Antibody Fv variants against a Runella transposase helix-turn-helix protein

The target was a transposase helix-turn-helix domain-containing protein from Runella, possibly a single domain of it. Its site was largely helical, with aromatic, small nonpolar and charged side chains. All structures and binding effects described here were inferred by computation, and none was measured.

Target sequence: MNLEMIQRYHDLEADDPKLRRLTGLKRSEFELLHGYFRDAWNAYFAEYTLDGVARLRQASVRKNSIFGDTHDALLFGLIYLNGNLRQDQLATFFGIDQPKASKYLSLIQRILLQVVEATPRAVPKRKLDKFLDMLSK

Starting Fv: VH: EVQLVQSGAEVKKPGSSVKVSCKASGGRSNGYYVSWVRQAPGQGLEWMGGIFFYDGYTNYAQKFQGRVTITADESTSTAYMELSSLRSEDTAVYYCARKGFFIDTPEIWGQGTLVTVSS VL: NFMLTQPHSVSESPGKTVTISCTRSSGSIGKHSVYWYQQRPGSAPTTVIYRNSNRPSGVPDRFSGSIDSSSNSASLTISGLKTEDEADYYCQSKDRKEVIYVFGGGTKLTVL

Structure prediction before any mutation:
């Protein structure tokens, strides 16, 4: 697959075929999963930092997030899981240094595992076993 | 250190309902998962269901579907389990167990609540 | 639905090693997380193994968990047995699609 530079989710807003090629999901399926992912992502960062350190206060606003739009965080994780790119290539396309990309990817995968295990209907049935197998690794 | 404290023992008549509480102290988290497990006298552990605090999503064992309702109050860090249409075979110790934000982490357990169902 | 089968009881002498099995009746045991709980008499259960082989903080490394895909079973192994290890032990796994957890029937460990 000849991939152009992919900056963020908004670059795909008018290109459903490209979204599906990159993620394996139709836009409606992506948006359904995103709703659950966003809620779990926001709940996590209300309590913890990227490094897993518990916050002293239950403050809601995250500082310095390169994935301020949770669509971008989910897109990043799904492109990796769909097997299109190596981690370093993906980090380059999103403009993220590799150590930070590794930390975000680890967290995104764990949040996705949490979402899919708690709410299997968040993903299409055809994807469920594959997602669980890949996220459990 | 987080501790789970459950409500006290109860004696109930067949056909009634019971509501057991499980309060977490020493921690604050909107991502807690609490499960409920019961143990009849001389018997093994039986999973009943669970709830995520942050969005109230619940799941239940099929055996209890329709009779059990699990709820949570984020502001008090308390989960509740209500079991309706009680029968004598519902006599058991009812435990709550809490995981951290992620469902795949180890639990801590409450002290248990004895519910006795008798005429 | 599936069942988890454990031996009813096992016994062994202090200092020796015991293995408690947990066999899954349907679906691959390797595709689901397995947990192990210890319950001493009169006490609430405590987690001794999570996600197949991980120990919570404070659990001695003489406790270990493993998966055997060929027998579709999990095992809890306790080496260097101590009298304090005398307890009931339960395995637990889940149905991935229905988000349903199932406990094994439990194993009474006697340390003689």
């Amino acid at each position: 697959m000849n991939l152009e530079m992919i900056q963020r989710y908004h670059d795909l807003e008018a290109d459903d075929p490209k979204l599906r090629r990159l993620t394996g999901l139709k836009r409606s399926e992506f948006e359904l999963l995103h709703g659950y992912f966003r809620d779990a992502w926001n709940a996590y960062f209300a309590e913890y930092t990227l490094d897993g350190v518990a916050r002293l206060r239950q403050a809601s606003v995250r500082k310095n997030s390169i994935f301020g739009d949770t669509h971008d965080a989910l897109l990043f994780g799904l492109i990796y899981l769909n097997g299109n790119l190596r981690q370093d290539q993906l980090a380059t396309f999103f403009g993220i240094d590799q150590p930070k990309a590794s930390k975000y990817l680890s967290l995104i995968q764990r949040i996705l595992l949490q979402v899919v295990e708690a709410t299997p209907r968040a993903v299409p049935k055809r994807k469920l076993d594959k997602f669980l197998d890949m996220l459990s690794k | 250190e987080v501790q789970l404290v459950q409500s006290g023992a109860e004696v109930k008549k067949p056909g009634s309902s019971v509501k057991v509480s499980c309060k977490a102290s020493g921690g604050r988290s909107n991502g807690y998962y609490v499960s409920w497990v019961r143990q009849a006298p001389g018997q093994g552990l039986e999973w009943m269901g669970g709830i995520f605090f942050y969005d109230g999503y619940t799941n239940y064992a099929q055996k209890f579907q329709g009779r059990v309702t699990i709820t949570a109050d984020e502001s008090t860090s308390t989960a509740y389990m209500e079991l309706s249409s009680l029968r004598s075979e519902d006599t058991a110790v009812y435990y709550c167990a809490r995981k951290g934000f992620f469902i795949d982490t180890p639990e801590i357990w409450g002290q248990g609540t004895l519910v006795t169902v008798s005429s | 639905n599936f069942m988890l089968t454990q031996p009813h009881s096992v016994s062994e002498s202090p200092g020796k090693t015991v293995t408690i099995s947990c066999t899954r009746s349907s679906g691959s045991i390797g595709k689901h997380s397995v947990y192990w709980y210890q319950q001493r008499p009169g006490s609430a259960p405590t987690t001794v193994i999570y996600r197949n082989s991980n120990r919570p903080s404070g659990v001695p490394d003489r406790f270990s968990g493993s998966i055997d895909s060929s027998s579709n079973s999990a095992s809890l192994t306790i080496s260097g047995l101590k009298t304090e290890d005398e307890a009931d032990y339960y395995c637990q796994s889940k149905d991935r699609k229905e988000v349903i957890y199932v406990f094994g029937g439990g194993t009474k460990l006697t340390v003689l």

Residues were numbered sequentially along each chain. Each round modified the working design, the best obtained so far.

Round 1 tested heavy Ser29Tyr + Asp104Val. Heavy Ser29 in CDR-H1 had grazed target Glu47, and heavy Asp104 in CDR-H3 had formed a salt bridge with target Arg110. The predicted effect on binding was strongly detrimental. No reliable pose emerged; losing the bridge may have contributed, but neither mutation was tested alone.

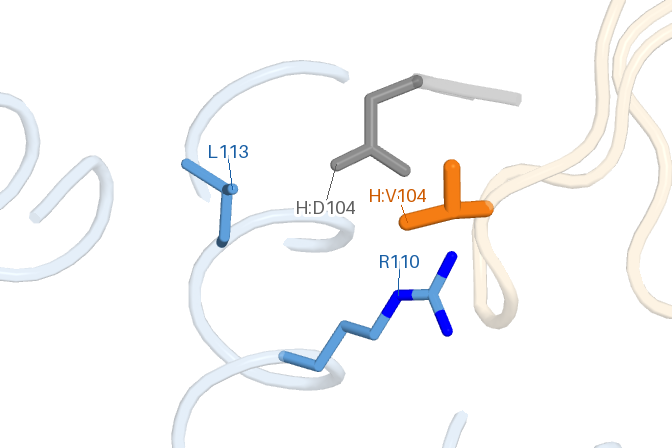
Heavy Asp104Val is overlaid on the earlier pose near target Arg110 and Leu113, with the old side chain gray, the new one orange and target residues blue. These views use one predicted model apiece and draw its polar contacts as dashes; the text follows the consensus of the predictions, so the two can differ.

Round 2 introduced heavy Phe101Leu in CDR-H3, where the ring had rested against target Ala40, Ala43 and Tyr44. Given this mutation, binding was expected to be greatly diminished. The variant could not be placed confidently, and leucine perhaps covered this patch too poorly in the starting arrangement.

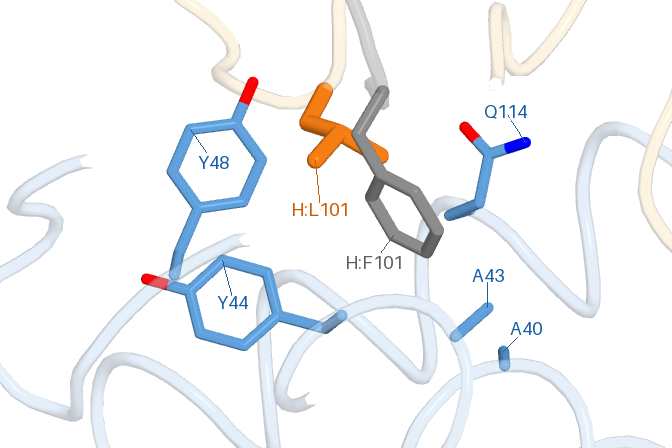
Heavy Phe101Leu is overlaid on the earlier pose near target Ala40, Ala43 and Tyr44.

Round 3 combined heavy Phe101Trp + light Arg96Tyr, replacing the same ring and a CDR-L3 arginine that had touched target Leu132 and paired with target Asp133. This variant was predicted to underperform the working design by far. Its pose was uncertain, and the added bulk, the lost charge or both could have been responsible.

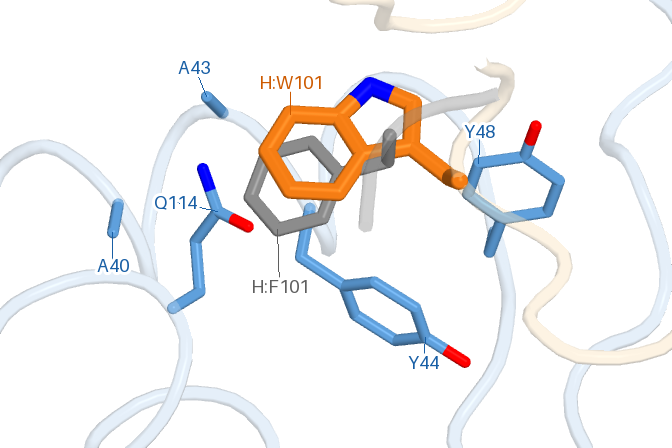
Heavy Phe101Trp is overlaid on the earlier pose near target Ala40, Ala43 and Tyr44.

Round 4 made heavy Asp104Arg, reversing the charge that had paired with target Arg110. With this mutation, modelled binding was much poorer. No dependable pose resulted, but both replacements tried to this point had removed the acid, suggesting that its salt bridge supported the starting interface.

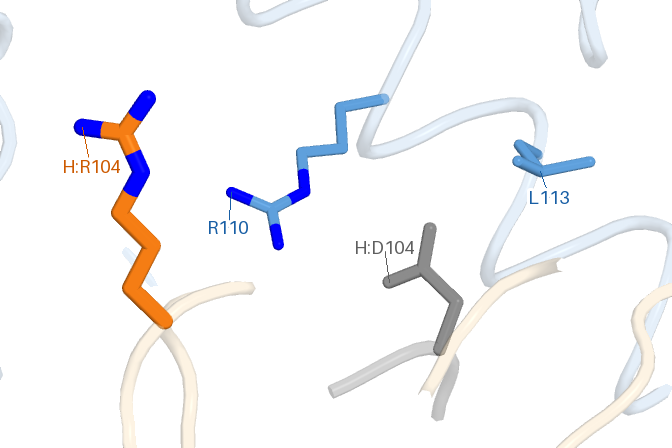
Heavy Asp104Arg is overlaid on the earlier pose near target Arg110 and Leu113.

Round 5 tested light Arg96Thr, at the contact with target Leu132 and Asp133. The takeaway was that predicted binding deteriorated. New contacts could not be assigned, although short, neutral threonine could not have kept the salt bridge.

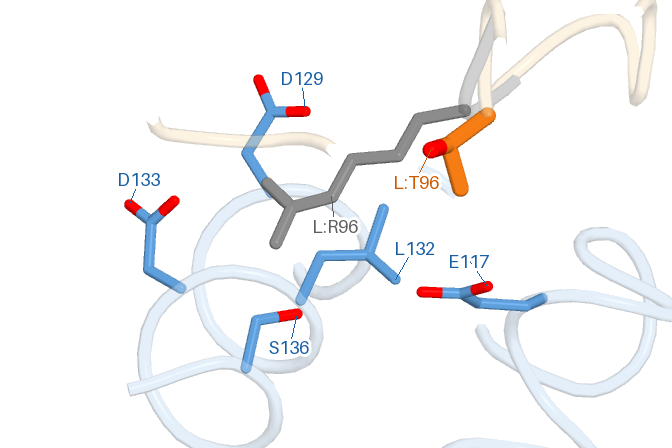
Light Arg96Thr is shown near target Leu132 and Asp133.

Round 6 tested light Arg96Lys, keeping a positive charge opposite target Asp133. The computed effect on binding was detrimental. The pose was again unresolved, and charge alone appeared insufficient, so the reach or hydrogen bonding of arginine may have mattered.

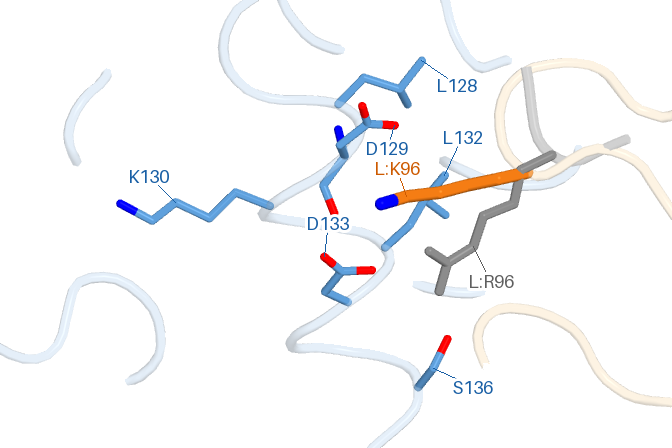
Light Arg96Lys is overlaid on the earlier pose near target Leu132 and Asp133.

Round 7 introduced heavy Phe52Asn in CDR-H2, where the ring had lain against target Ala118. Given this mutation, binding was expected to improve, and the variant replaced the starting Fv as the working design. The asparagine hydrogen-bonded to target Thr119. Heavy Asp55 gained a hydrogen bond to target Tyr36 and a salt bridge with target Arg121, while heavy Tyr32 met target Ala118. Packing was lost between heavy Phe102 and target Ile111, and between light Lys94 and target Glu117. The smaller polar residue probably let the Fv settle differently on the site.

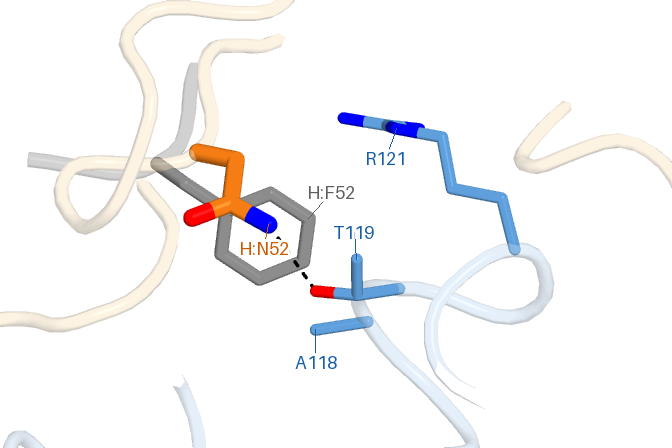
Heavy Phe52Asn is shown near target Ala118, Thr119 and Arg121, with the old binder overlaid on the new pose.

Round 8 made light Lys97Ser in CDR-L3. This lysine had initially paired with target Asp129, but now only brushed target Pro120 and Leu128. The variant was predicted to outperform the working design and was carried forward. Serine kept the same marginal contacts, and heavy Phe101 lost its packing against target Ala40, so the contacts did not explain the gain.

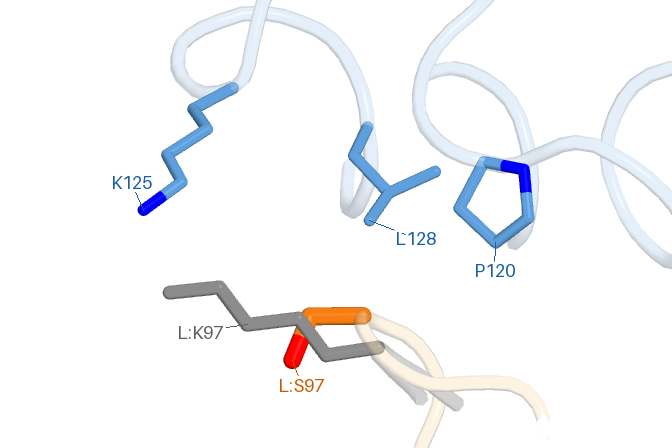
Light Lys97Ser is shown near target Pro120, Lys125 and Leu128.

Round 9 tested light Ser33Arg in CDR-L1, where serine had hydrogen-bonded to target Glu117. With this mutation, binding was predicted to be poorer. Arginine nevertheless formed a salt bridge with target Glu117 and a hydrogen bond to target Ser136. The cost of desolvating and ordering a long charged side chain may have outweighed both.

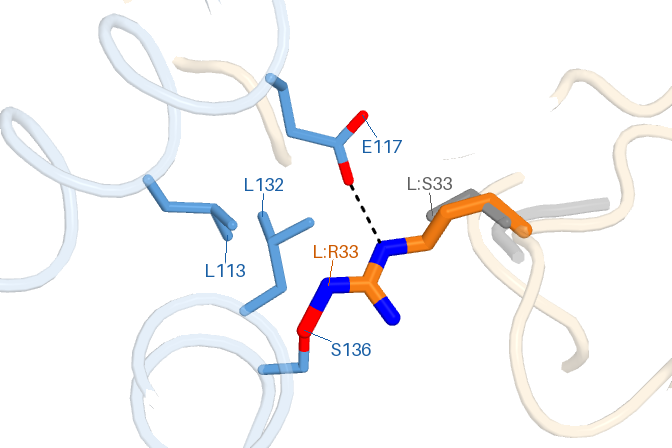
Light Ser33Arg is shown near target Glu117 and Ser136.

Round 10 combined heavy Phe101Leu + light Ser33Pro, replacing residues that had contacted target Ala43 and Glu117, respectively. The upshot was that predicted binding improved, and both mutations were retained. Leucine lay against target Ala118 and made a backbone hydrogen bond to target Gln114. Proline scarcely reached target Glu117, which gained a salt bridge with light Arg51. Heavy Asn52 lost a hydrogen bond to the target Ala118 backbone, and heavy Phe102 lost its packing against target Tyr48. Neither mutation could be credited alone. The contrast with round 2 suggested that the effect of leucine depended on the proline or the intervening mutations.

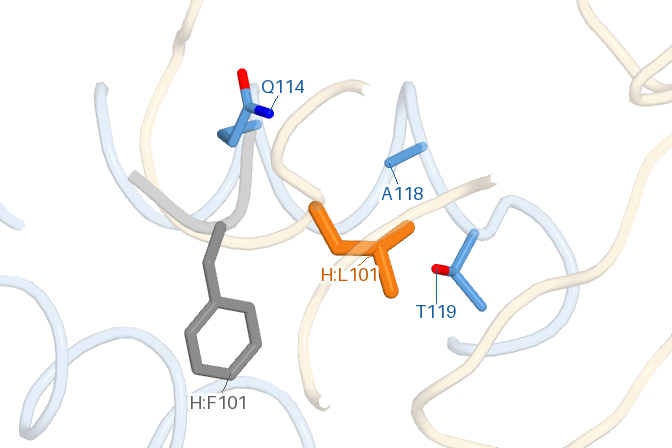
Heavy Phe101Leu is shown near target Gln114 and Ala118, with the old binder overlaid on the new pose.

Round 11 made light Arg51Ser in CDR-L2, where arginine had hydrogen-bonded to target Gln114 and paired with target Glu117. The modelled effect on binding was detrimental. Serine made no lasting contact, presumably being too short, and renewed packing of light Lys94 against target Glu117 apparently did not compensate.

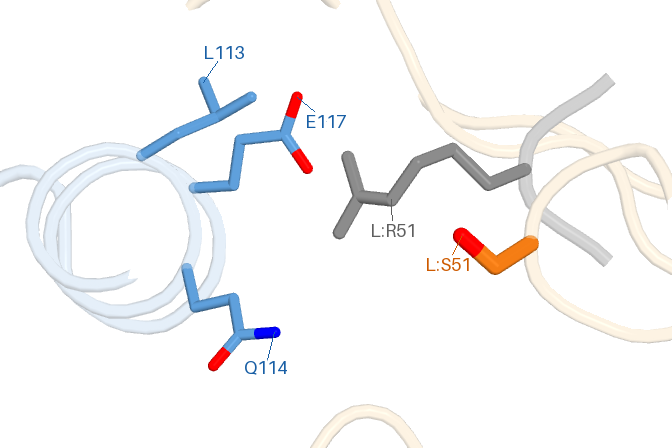
Light Arg51Ser is shown near target Gln114 and Glu117.

Round 12 introduced heavy Tyr54Ser in CDR-H2. The tyrosine had rested against target Tyr36 and Asp39, hydrogen-bonding to the latter and to the target Gly35 backbone. Given this mutation, binding was expected to be greatly diminished. Serine held none of these contacts, probably because it lacked the ring that both packed and carried the hydroxyl to the helix.

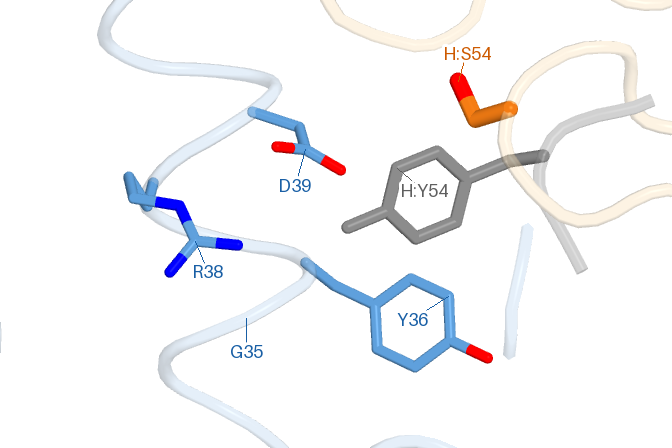
Heavy Tyr54Ser is shown near target Gly35, Tyr36 and Asp39.

Round 13 combined heavy Asp55Phe + Asp104Asn. The first aspartate had engaged target Tyr36 and Arg121, while the second now only grazed target Gln114. This variant was predicted to fall far short of the working design. No reliable pose was found. Losing the polar contacts of heavy Asp55 seemed the likelier cause, although the mutations were not separated.

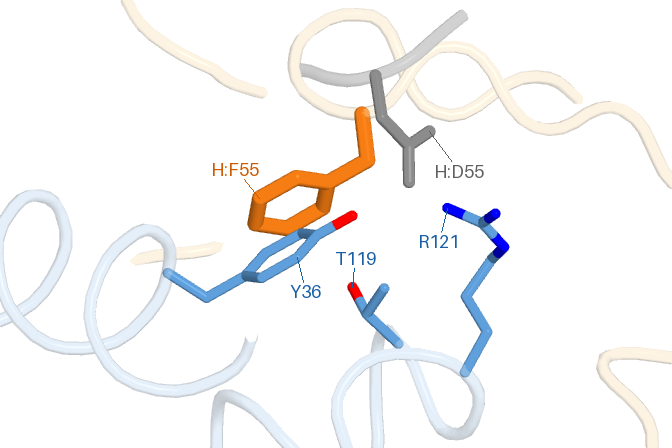
Heavy Asp55Phe is overlaid on the earlier pose near target Tyr36 and Arg121.

Round 14 tested heavy Ile103Leu in CDR-H3, where isoleucine had packed against target Ala43. With this mutation, computed binding was much poorer. Leucine made a backbone hydrogen bond to target Gln114 but lost that packing, suggesting that the branching of isoleucine helped seat the loop.

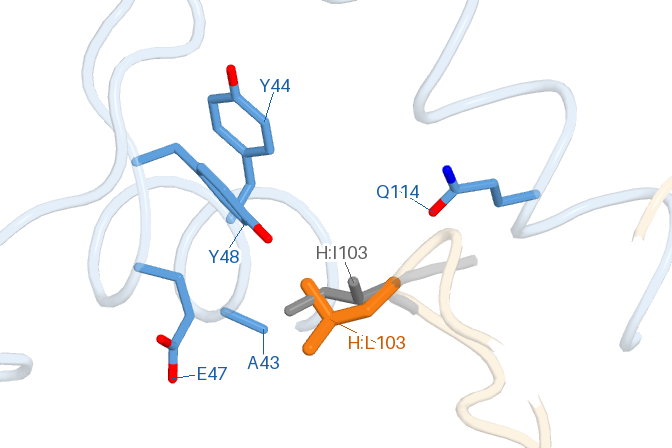
Heavy Ile103Leu is shown near target Ala43, Tyr44 and Gln114.

The best design overall came from round 10, carrying heavy Phe52Asn + Phe101Leu and light Ser33Pro + Lys97Ser. It was predicted to bind far better than the starting Fv, with a confidently modelled interface.

Final Fv: VH: EVQLVQSGAEVKKPGSSVKVSCKASGGRSNGYYVSWVRQAPGQGLEWMGGINFYDGYTNYAQKFQGRVTITADESTSTAYMELSSLRSEDTAVYYCARKGLFIDTPEIWGQGTLVTVSS VL: NFMLTQPHSVSESPGKTVTISCTRSSGSIGKHPVYWYQQRPGSAPTTVIYRNSNRPSGVPDRFSGSIDSSSNSASLTISGLKTEDEADYYCQSKDRSEVIYVFGGGTKLTVL

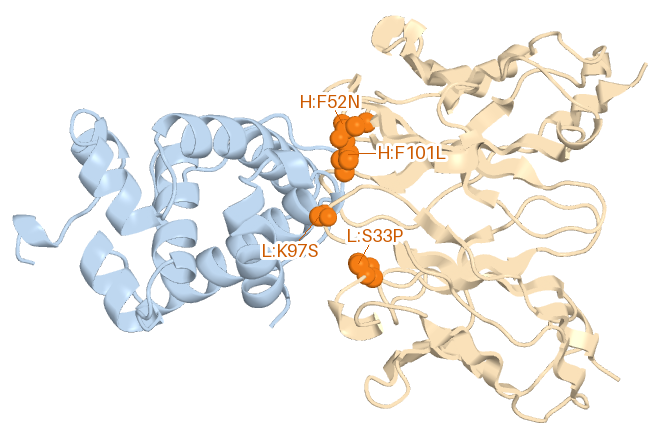
The final complex is shown with the target pale blue, the binder pale orange and side chains differing from the start as orange spheres.

Overall, the predictions favored a CDR-H2 with a small polar asparagine at heavy 52 for target Thr119, tyrosine at heavy 54 for target Gly35, Tyr36 and Asp39, and probably an acid at heavy 55 for target Arg121. In CDR-H3, the preferred design set hydrophobic heavy Leu101 against target Ala118, heavy Phe102 against target Asp39 and Ala40, and heavy Ile103 against target Ala43, with backbone hydrogen bonds to target Gln114. Basic residues met the acidic patch, light Arg51 pairing with target Glu117 and light Lys31 and Arg96 with target Asp133. Serine was preferred over lysine at light 97, while proline at light 33 was supported only alongside heavy Leu101. The predictions disfavored shortening heavy Tyr54 or light Arg51, placing arginine at light 33, and even conservative replacement of heavy Ile103 or light Arg96.